# Designing a minibinder against SAR1A, change by change

A phenylalanine on a helix of the target, the flowering-plant GTP-binding protein SAR1A, is the landmark of this site, with side chains from across the sheet of a 91-residue minibinder gathered around it.

Target sequence: MFTNTTCERFYYLVDAVVYLVDAADKERFAESKKELDGLLSDDSLANVPFLVLGNKIDIPIAASEEELRYYLGLSNFTTGKGNVNLSDSNVRPLEVFMCSIVRKMGYGEGFKWMSQYIK

Starting binder: ELKKKLEEKLKKNENVERRVKDMKEIGFKLLSIEEMDDGMIAILEFKSEKGKSLNAVVYEDKVFPYDIEKNIMSFIKSFENFKKYLKLYLQ

Modelled complex:
């Protein structure tokens, strides 16, 4: 039974994933976690880097990075924002960066971080 | 016009300019360019004859198709694989 599985047919073509979350819409964090867990559990994506972008930090009530990490279940799964060599650990690179698309802030750092794991 | 301004910005970054040219050849339209301290981002859009659309971000020489409604961007290293992705996405 496939009700919303068209994205799964694309995954063999994908070399990294960027997942965006509206950090000011905390009511949807549970849905975002469910969607992200689905992506993280897909065998076709098991070895590709994941970048999670918490967007809309320009809004005063937006969640902090630590809150977003907590609600998405990522506190123990992120691999470090620095130059971290993961080739020996068999661990999928995964990190959270906070950004504001309207203020043009933060996402560049995320893309730069992810680029170290993409050739 | 605006198109000429965008093209002048593109010339500042050879990697982005080359990839945007590839994207235009398969039907994408350049919407905007954002210059940052650590790189250049181009945003493009494809609309199919059936009315379905796909946005794409070019960061340096890398292409990230993204579905705005699902908030997912995917990096696809090979431009040939990106074209396969586009065909599947628009079906």
């Amino acid at each position: 039974m496939f009700t919303n599985t068209t994205c799964e047919r694309f995954y063999y073509l994908v070399d990294a994933v960027v997942y965006l979350v509206d950090a000011a819409d905390k009511e949807r964090f549970a849905e975002s976690k469910k969607e992200l867990d689905g992506l993280l559990s897909d065998d076709s994506l098991a070895n590709v880097p994941f970048l999670v972008l918490g967007n809309k930090i320009d809004i005063p009530i937006a969640a902090s990075e630590e809150e977003l990490r907590y609600y998405l279940g990522l506190s123990n799964f992120t691999t470090g924002k620095g130059n971290v060599n993961l080739s020996d650990s068999n661990v999928r690179p995964l990190e959270v960066f906070m950004c504001s698309i309207v203020r043009k802030m933060g996402y560049g750092e995320g893309f730069k971080w992810m680029s170290q794991y993409i050739k | 016009e605006l198109k000429k301004k965008l093209e002048e910005k593109l010339k500042k970054n050879e990697n982005v300019e080359r990839r945007v040219k590839d994207m235009k050849e398969i039907g994408f339209k350049l919407l905007s360019i954002e210059e940052m301290d650590d790189g250049m981002i181009a945003i493009l859009e494809f609309k199919s004859e059936k009315g379905k659309s796909l946005n794409a971000v070019v960061y340096e020489d890398k292409v990230f198709p993204y579905d705005i409604e699902k908030n997912i961007m995917s990096f696809i290293k090979s431009f040939e694989n990106f074209k396969k992705y586009l065909k599947l996405y628009l079906q």

Structures and outcomes here are computed rather than measured, and reflect how a structure prediction model rates each variant's interface.

That phenylalanine is target F111, which initially meets binder I41, Y59, F64 and M73. The binder's fifth strand forms backbone hydrogen bonds with target D15, A16, V18 and L20, while its third helix covers target F10 and L13. Each trial changes the parent, meaning the best binder so far, and is compared with it.

## Trial 1: I26F and Y59F

Together, I26F and Y59F are predicted to be beneficial. Position 59, on the third strand, keeps its contact with target F111 and adds G108. Shedding the hydroxyl may suit this nonpolar patch. Position 26, in the second helix, has no consistent target contact before or after, though an indirect contribution is possible. Both changes carry forward.

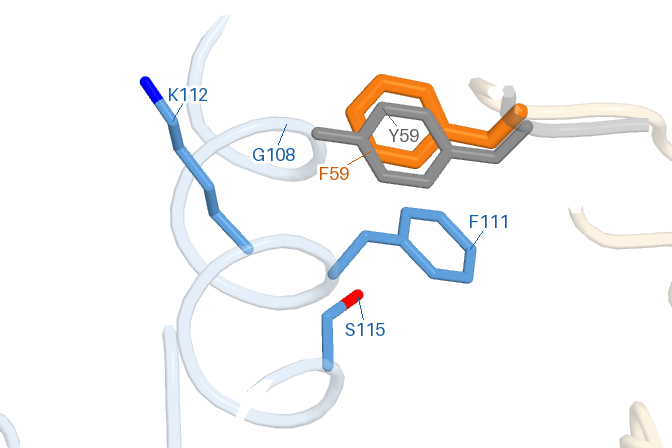
Y59F near target G108, F111, K112 and S115, with the old side chain gray, the new one orange and target residues blue. Here and below, any dashes link polar atoms that lie close in one sampled model; some don't hold up in repeat predictions, and the text doesn't count them.

## Trial 2: K70V and N81W

With K70V and N81W, the design is far less likely to bind, by the model. In the parent, loop residue K70 grazes target C7, Y19 and E35, and third-helix N81 rests on target L13. The variant cannot be placed reliably, so crowding by tryptophan is only a guess. The parent stays.

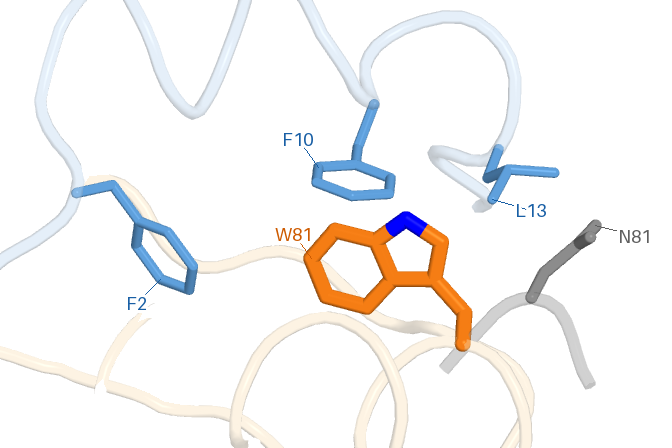
N81W with target F2, F10 and L13.

## Trial 3: M36L and P65L

M36L with P65L gives a better predicted binder. On the first strand, leucine lies against target Y107 as methionine does, while fourth-strand position 65 makes no lasting target contact either way. Elsewhere, binder E34, D38 and I41 gain contacts with target K104, E109 and F111, respectively. Proline lacks the backbone NH used in strand pairing, so replacing it may settle the sheet, but neither change is tested alone. Both join the parent.

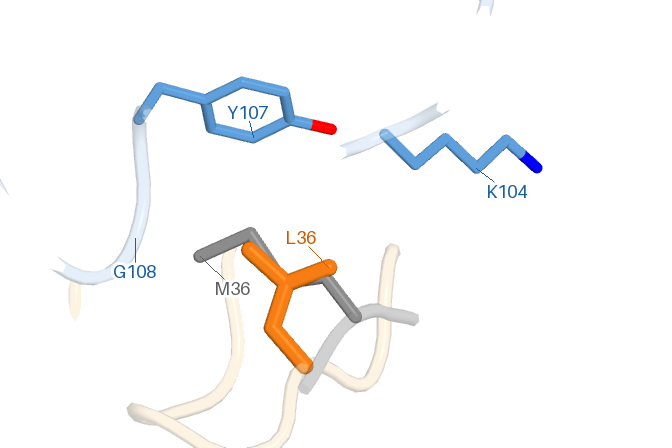
M36L beside target K104, Y107 and G108.

## Trial 4: K62I and K84R

The pairing of K62I and K84R is predicted to be neutral. Position 62, on the fourth strand, trades target I118 for S115. In the third helix, arginine keeps the contact with target L13 but loses lysine's hydrogen bond to target Y12, suggesting that bond is dispensable. Neither change is kept.

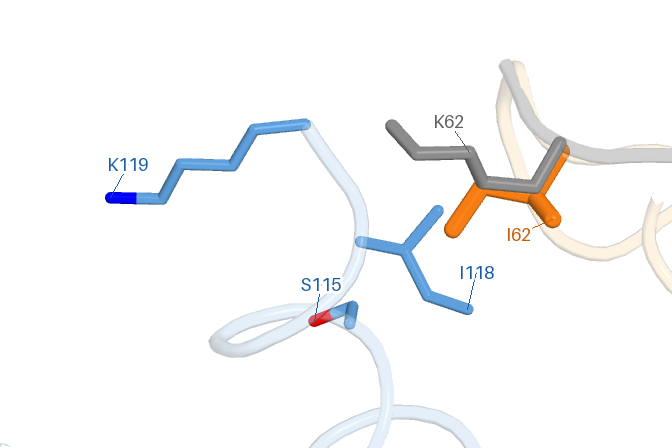
K62I near target S115, I118 and K119.

## Trial 5: I41M and Y89F

I41M and Y89F leave the design about as likely to bind, by the model. Methionine on the second strand covers target Y107 and F111 just as isoleucine does. Third-helix position 89 goes from brushing target C7 and F10 to resting on F10. Both swaps preserve hydrophobic character, which may explain the tolerance. The parent is unchanged.

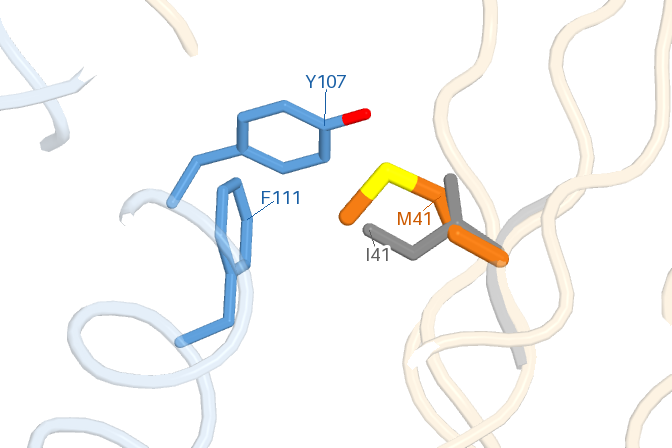
I41M with target Y107 and F111.

## Trial 6: D67Q and I72Y

A far poorer predicted binder results from D67Q and I72Y. Fourth-strand position 67 only skims target C7 in either form. On the fifth strand, tyrosine keeps target Y19 and L39 and adds V17, but its binder neighbors N71 and M73 lose their packing against target L20 and F111, respectively. The larger ring may displace the pairing strand. The pair is dropped.

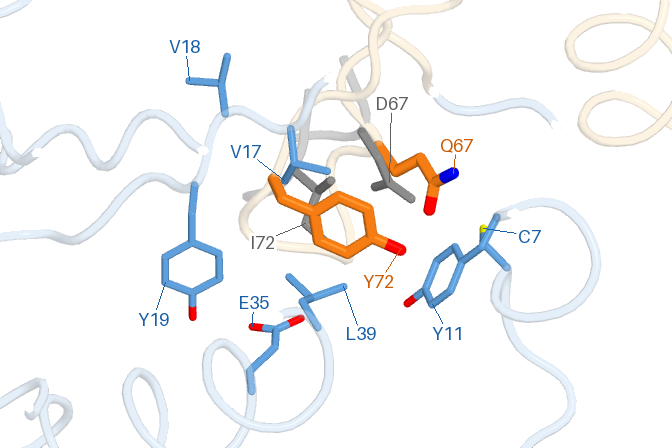
I72Y and D67Q among target C7, V17, Y19, E35 and L39.

## Trial 7: F75L and I76L

F75L plus I76L is predicted to be strongly deleterious. Fifth-strand position 75 retains its backbone bonds to target D15 and A16 and its contact with I118, and loop position 76 still meets target L13 and V14. Farther away, binder D38 loses target E109, though binder K77 gains a salt bridge to target D15. These contacts do not readily explain so large a drop. The parent stands.

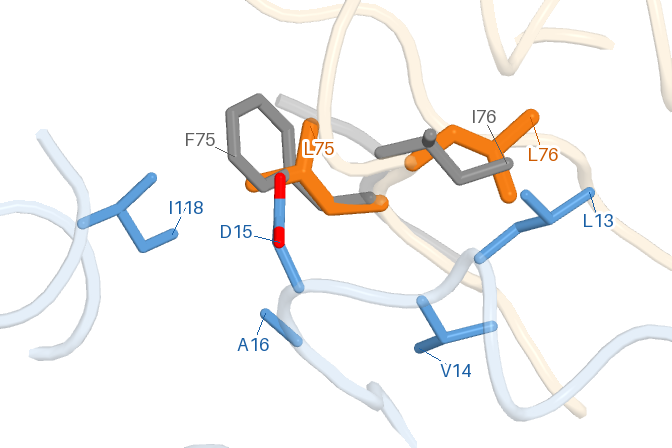
F75L and I76L with target L13, V14, D15, A16 and I118.

## Trial 8: F59L and Y66R

By the model, F59L and Y66R make binding much less likely. Leucine at 59 still touches target F111 but no longer K112. Arginine at 66, on the fourth strand, meets target L20 as tyrosine does, while binder D38 loses its hydrogen bond to target E109. Reduced coverage at 59 or a charge beside a hydrophobic residue could be responsible. Neither change survives.

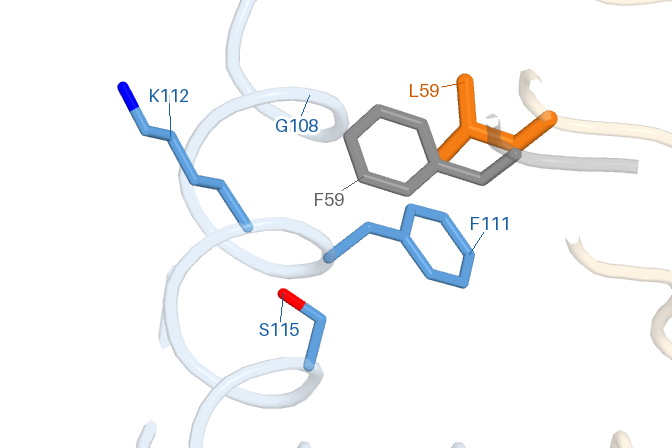
F59L near target G108, F111, K112 and S115.

## Trial 9: E34Y and F64Q

The variant carrying E34Y and F64Q is a much poorer predicted binder. In the parent, first-strand E34 forms a salt bridge with target K104, and fourth-strand F64 nestles among target V18, F111, M114 and I118. No dependable arrangement emerges for the variant. Removing the charge pair and putting an amide in a greasy pocket are both plausible costs, and the parent remains.

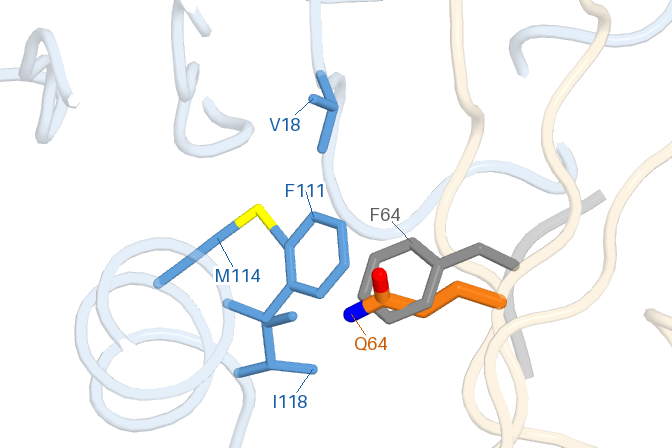
F64Q with target V18, F111, M114 and I118.

## Trial 10: N71Q and Y85L

N71Q and Y85L are predicted to be deleterious. Glutamine preserves the fifth strand's backbone bond and packing with target L20. In the third helix, Y85 spans target F10, L13 and V14, whereas leucine reaches only F10. That smaller footprint seems the likelier cause, although it is not isolated. Both are set aside.

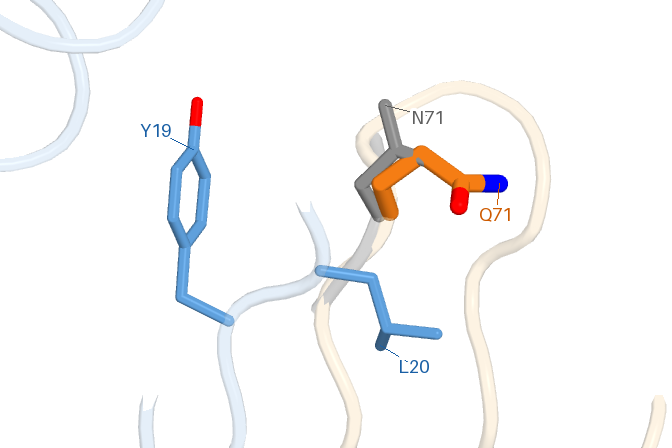
N71Q beside target Y19 and L20.

## Trial 11: K62F and Y66M

Combining K62F with Y66M makes the design far less likely to bind, by the model. Phenylalanine at 62 keeps target I118 and adds S115, and methionine at 66 still touches target L20. However, binder F64 loses target I118. The new ring may compete with F64, or methionine may replace tyrosine poorly. The parent is retained.

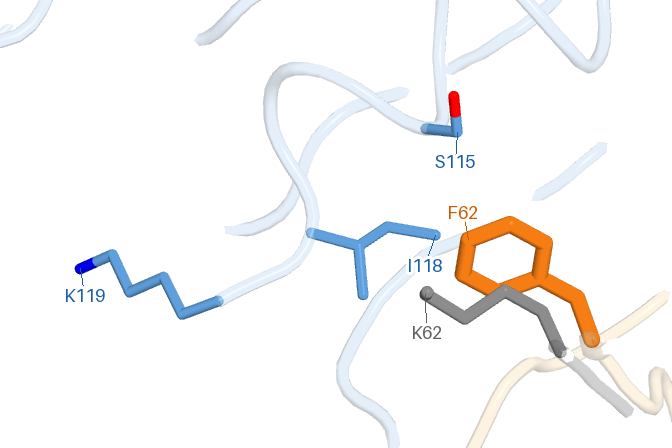
K62F near target S115, I118 and K119.

## Trial 12: L36I and F64M

L36I with F64M is predicted to be highly deleterious. Position 36 loses target Y107, position 64 loses the pocket around target F111, and neither finds another stable partner. Both new residues are hydrophobic, so shape probably matters: isoleucine branches closer to the backbone, and methionine lacks a flat ring. Neither is adopted.

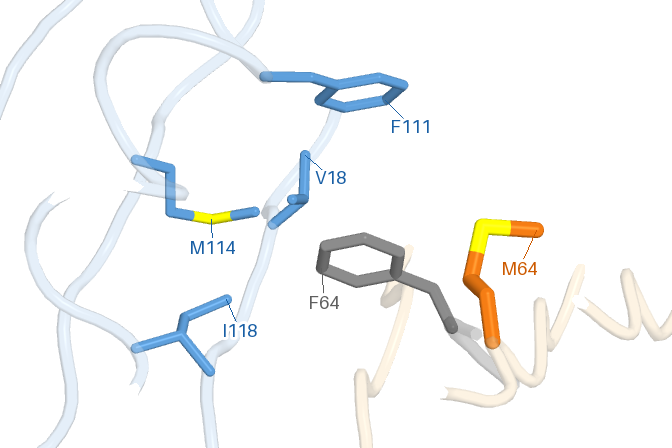
F64M with target V18, F111, M114 and I118.

## Trial 13: M73R and K84R

M73R and K84R yield a far poorer predicted binder. The parent's M73 hydrogen-bonds through its backbone to target V18 and lies against V18, L20 and F111. Arginine instead meets target Y19 and L39, and the binder shifts so that its S74 takes over the backbone bond. Position 84 again keeps target L13 and loses Y12. Since K84R belongs to a neutral pair in trial 4, the charge at 73 is the main suspect. The parent stays.

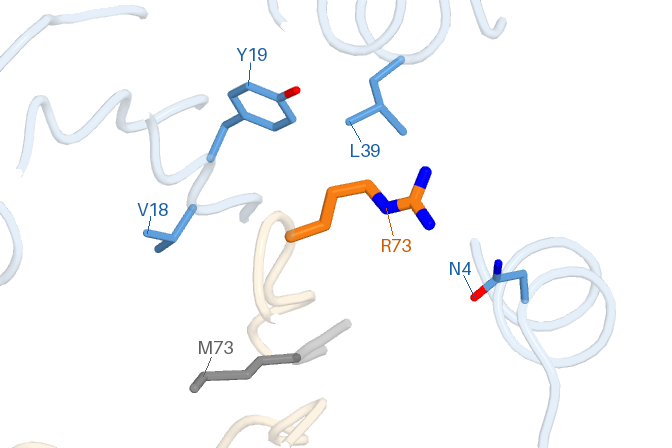
M73R with target N4, V18, Y19 and L39, the parent overlaid on the variant's pose.

## Trial 14: K77M and L88I

The model rates binding as much less likely with K77M and L88I. In the parent, loop residue K77 contacts target D15 and hydrogen-bonds to it through the backbone, while third-helix L88 sits on target F10. The variant's placement is too uncertain to show which change matters. Both are discarded.

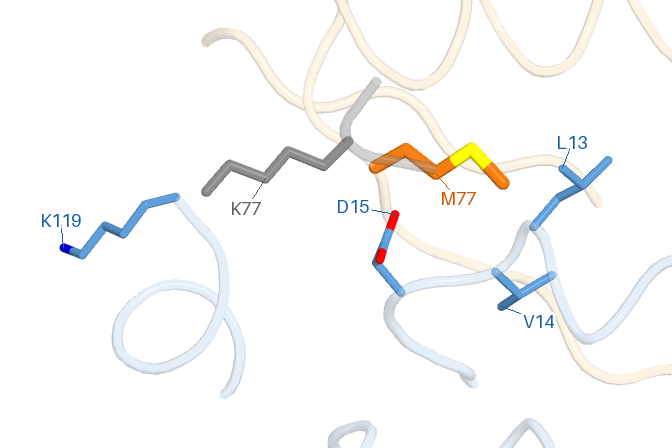
K77M with target L13, V14, D15 and K119, the variant overlaid on the parent's pose.

## Trial 15: D38H and F64Y

D38H together with F64Y is predicted to be neutral. Histidine in the loop keeps contact with target G108, E109 and K112 and hydrogen-bonds to E109, without aspartate's like charge. Tyrosine at 64 holds target V18, F111 and I118 but loses M114. The pocket appears to accept another aromatic ring, though a gain and a loss could be cancelling. The parent is unchanged.

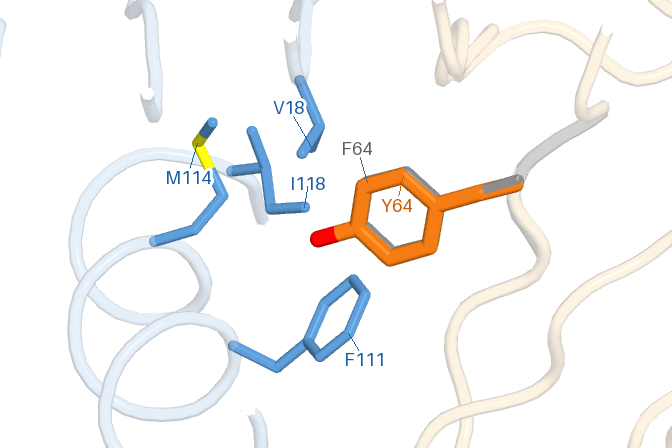
F64Y among target V18, F111, M114 and I118.

## Trial 16: E34R and I41L

With E34R and I41L, the design is a much poorer predicted binder. Arginine gives up the salt bridge to target K104, probably repelled by it, and touches target I101 instead. Leucine at 41 loses target Y107 and only grazes F111. Either loss could matter, and neither change is kept.

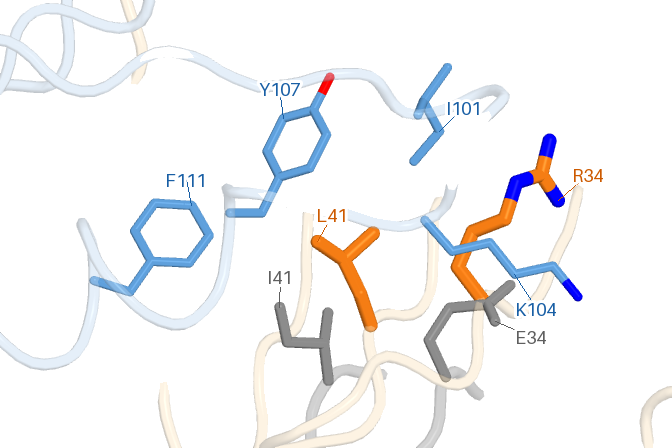
E34R and I41L near target I101, K104, Y107 and F111.

## Trial 17: F64Y and Y66V

F64Y alongside Y66V is predicted to be deleterious. Tyrosine at 64 retains phenylalanine's pocket contacts, but valine at 66 no longer reaches target L20. Given the neutral result with F64Y in trial 15, the shorter side chain at 66 is the more probable cause. The parent stands.

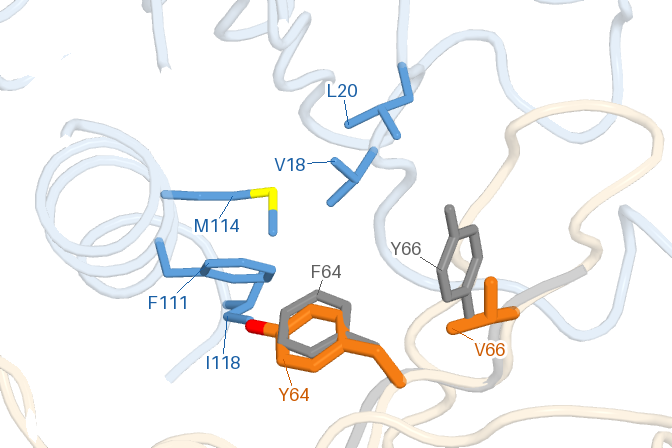
F64Y and Y66V with target V18, L20, F111, M114 and I118.

## The resulting design and what the target wants

The best design comes from trial 3 and carries I26F, M36L, Y59F and P65L. It is a far better predicted binder than the start, with a confidently modelled interface.

Final binder: ELKKKLEEKLKKNENVERRVKDMKEFGFKLLSIEELDDGMIAILEFKSEKGKSLNAVVFEDKVFLYDIEKNIMSFIKSFENFKKYLKLYLQ

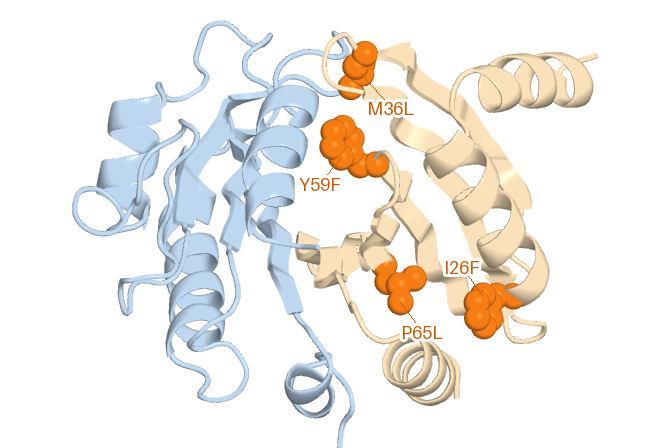
The final complex, with the target pale blue, the binder pale orange and side chains that differ from the start as orange spheres.

Because the changes come in pairs, preferences at single positions are inferences. The predictions favor a binder strand, here residues 71 to 75, paired with the target strand from D15 to L20 and carrying hydrophobic I72, M73 and F75. Around target F111 and Y107, they favor phenylalanine at binder position 59, an aromatic ring at 64, leucine at 36, and isoleucine or methionine at 41. At the edges, they favor binder Y66 on target L20, binder Y85 across target F10, L13 and V14, and an acidic residue at binder position 34 facing target K104.

The predictions argue against charge at binder position 73, charge reversal at 34, extra bulk at 72, and trading the rings at 59, 64, 66, 75 or 85 for nonaromatic side chains. Even swaps between leucine and isoleucine appear in strongly disfavored variants, so the modelled surface seems to ask for a matching shape as well as hydrophobicity.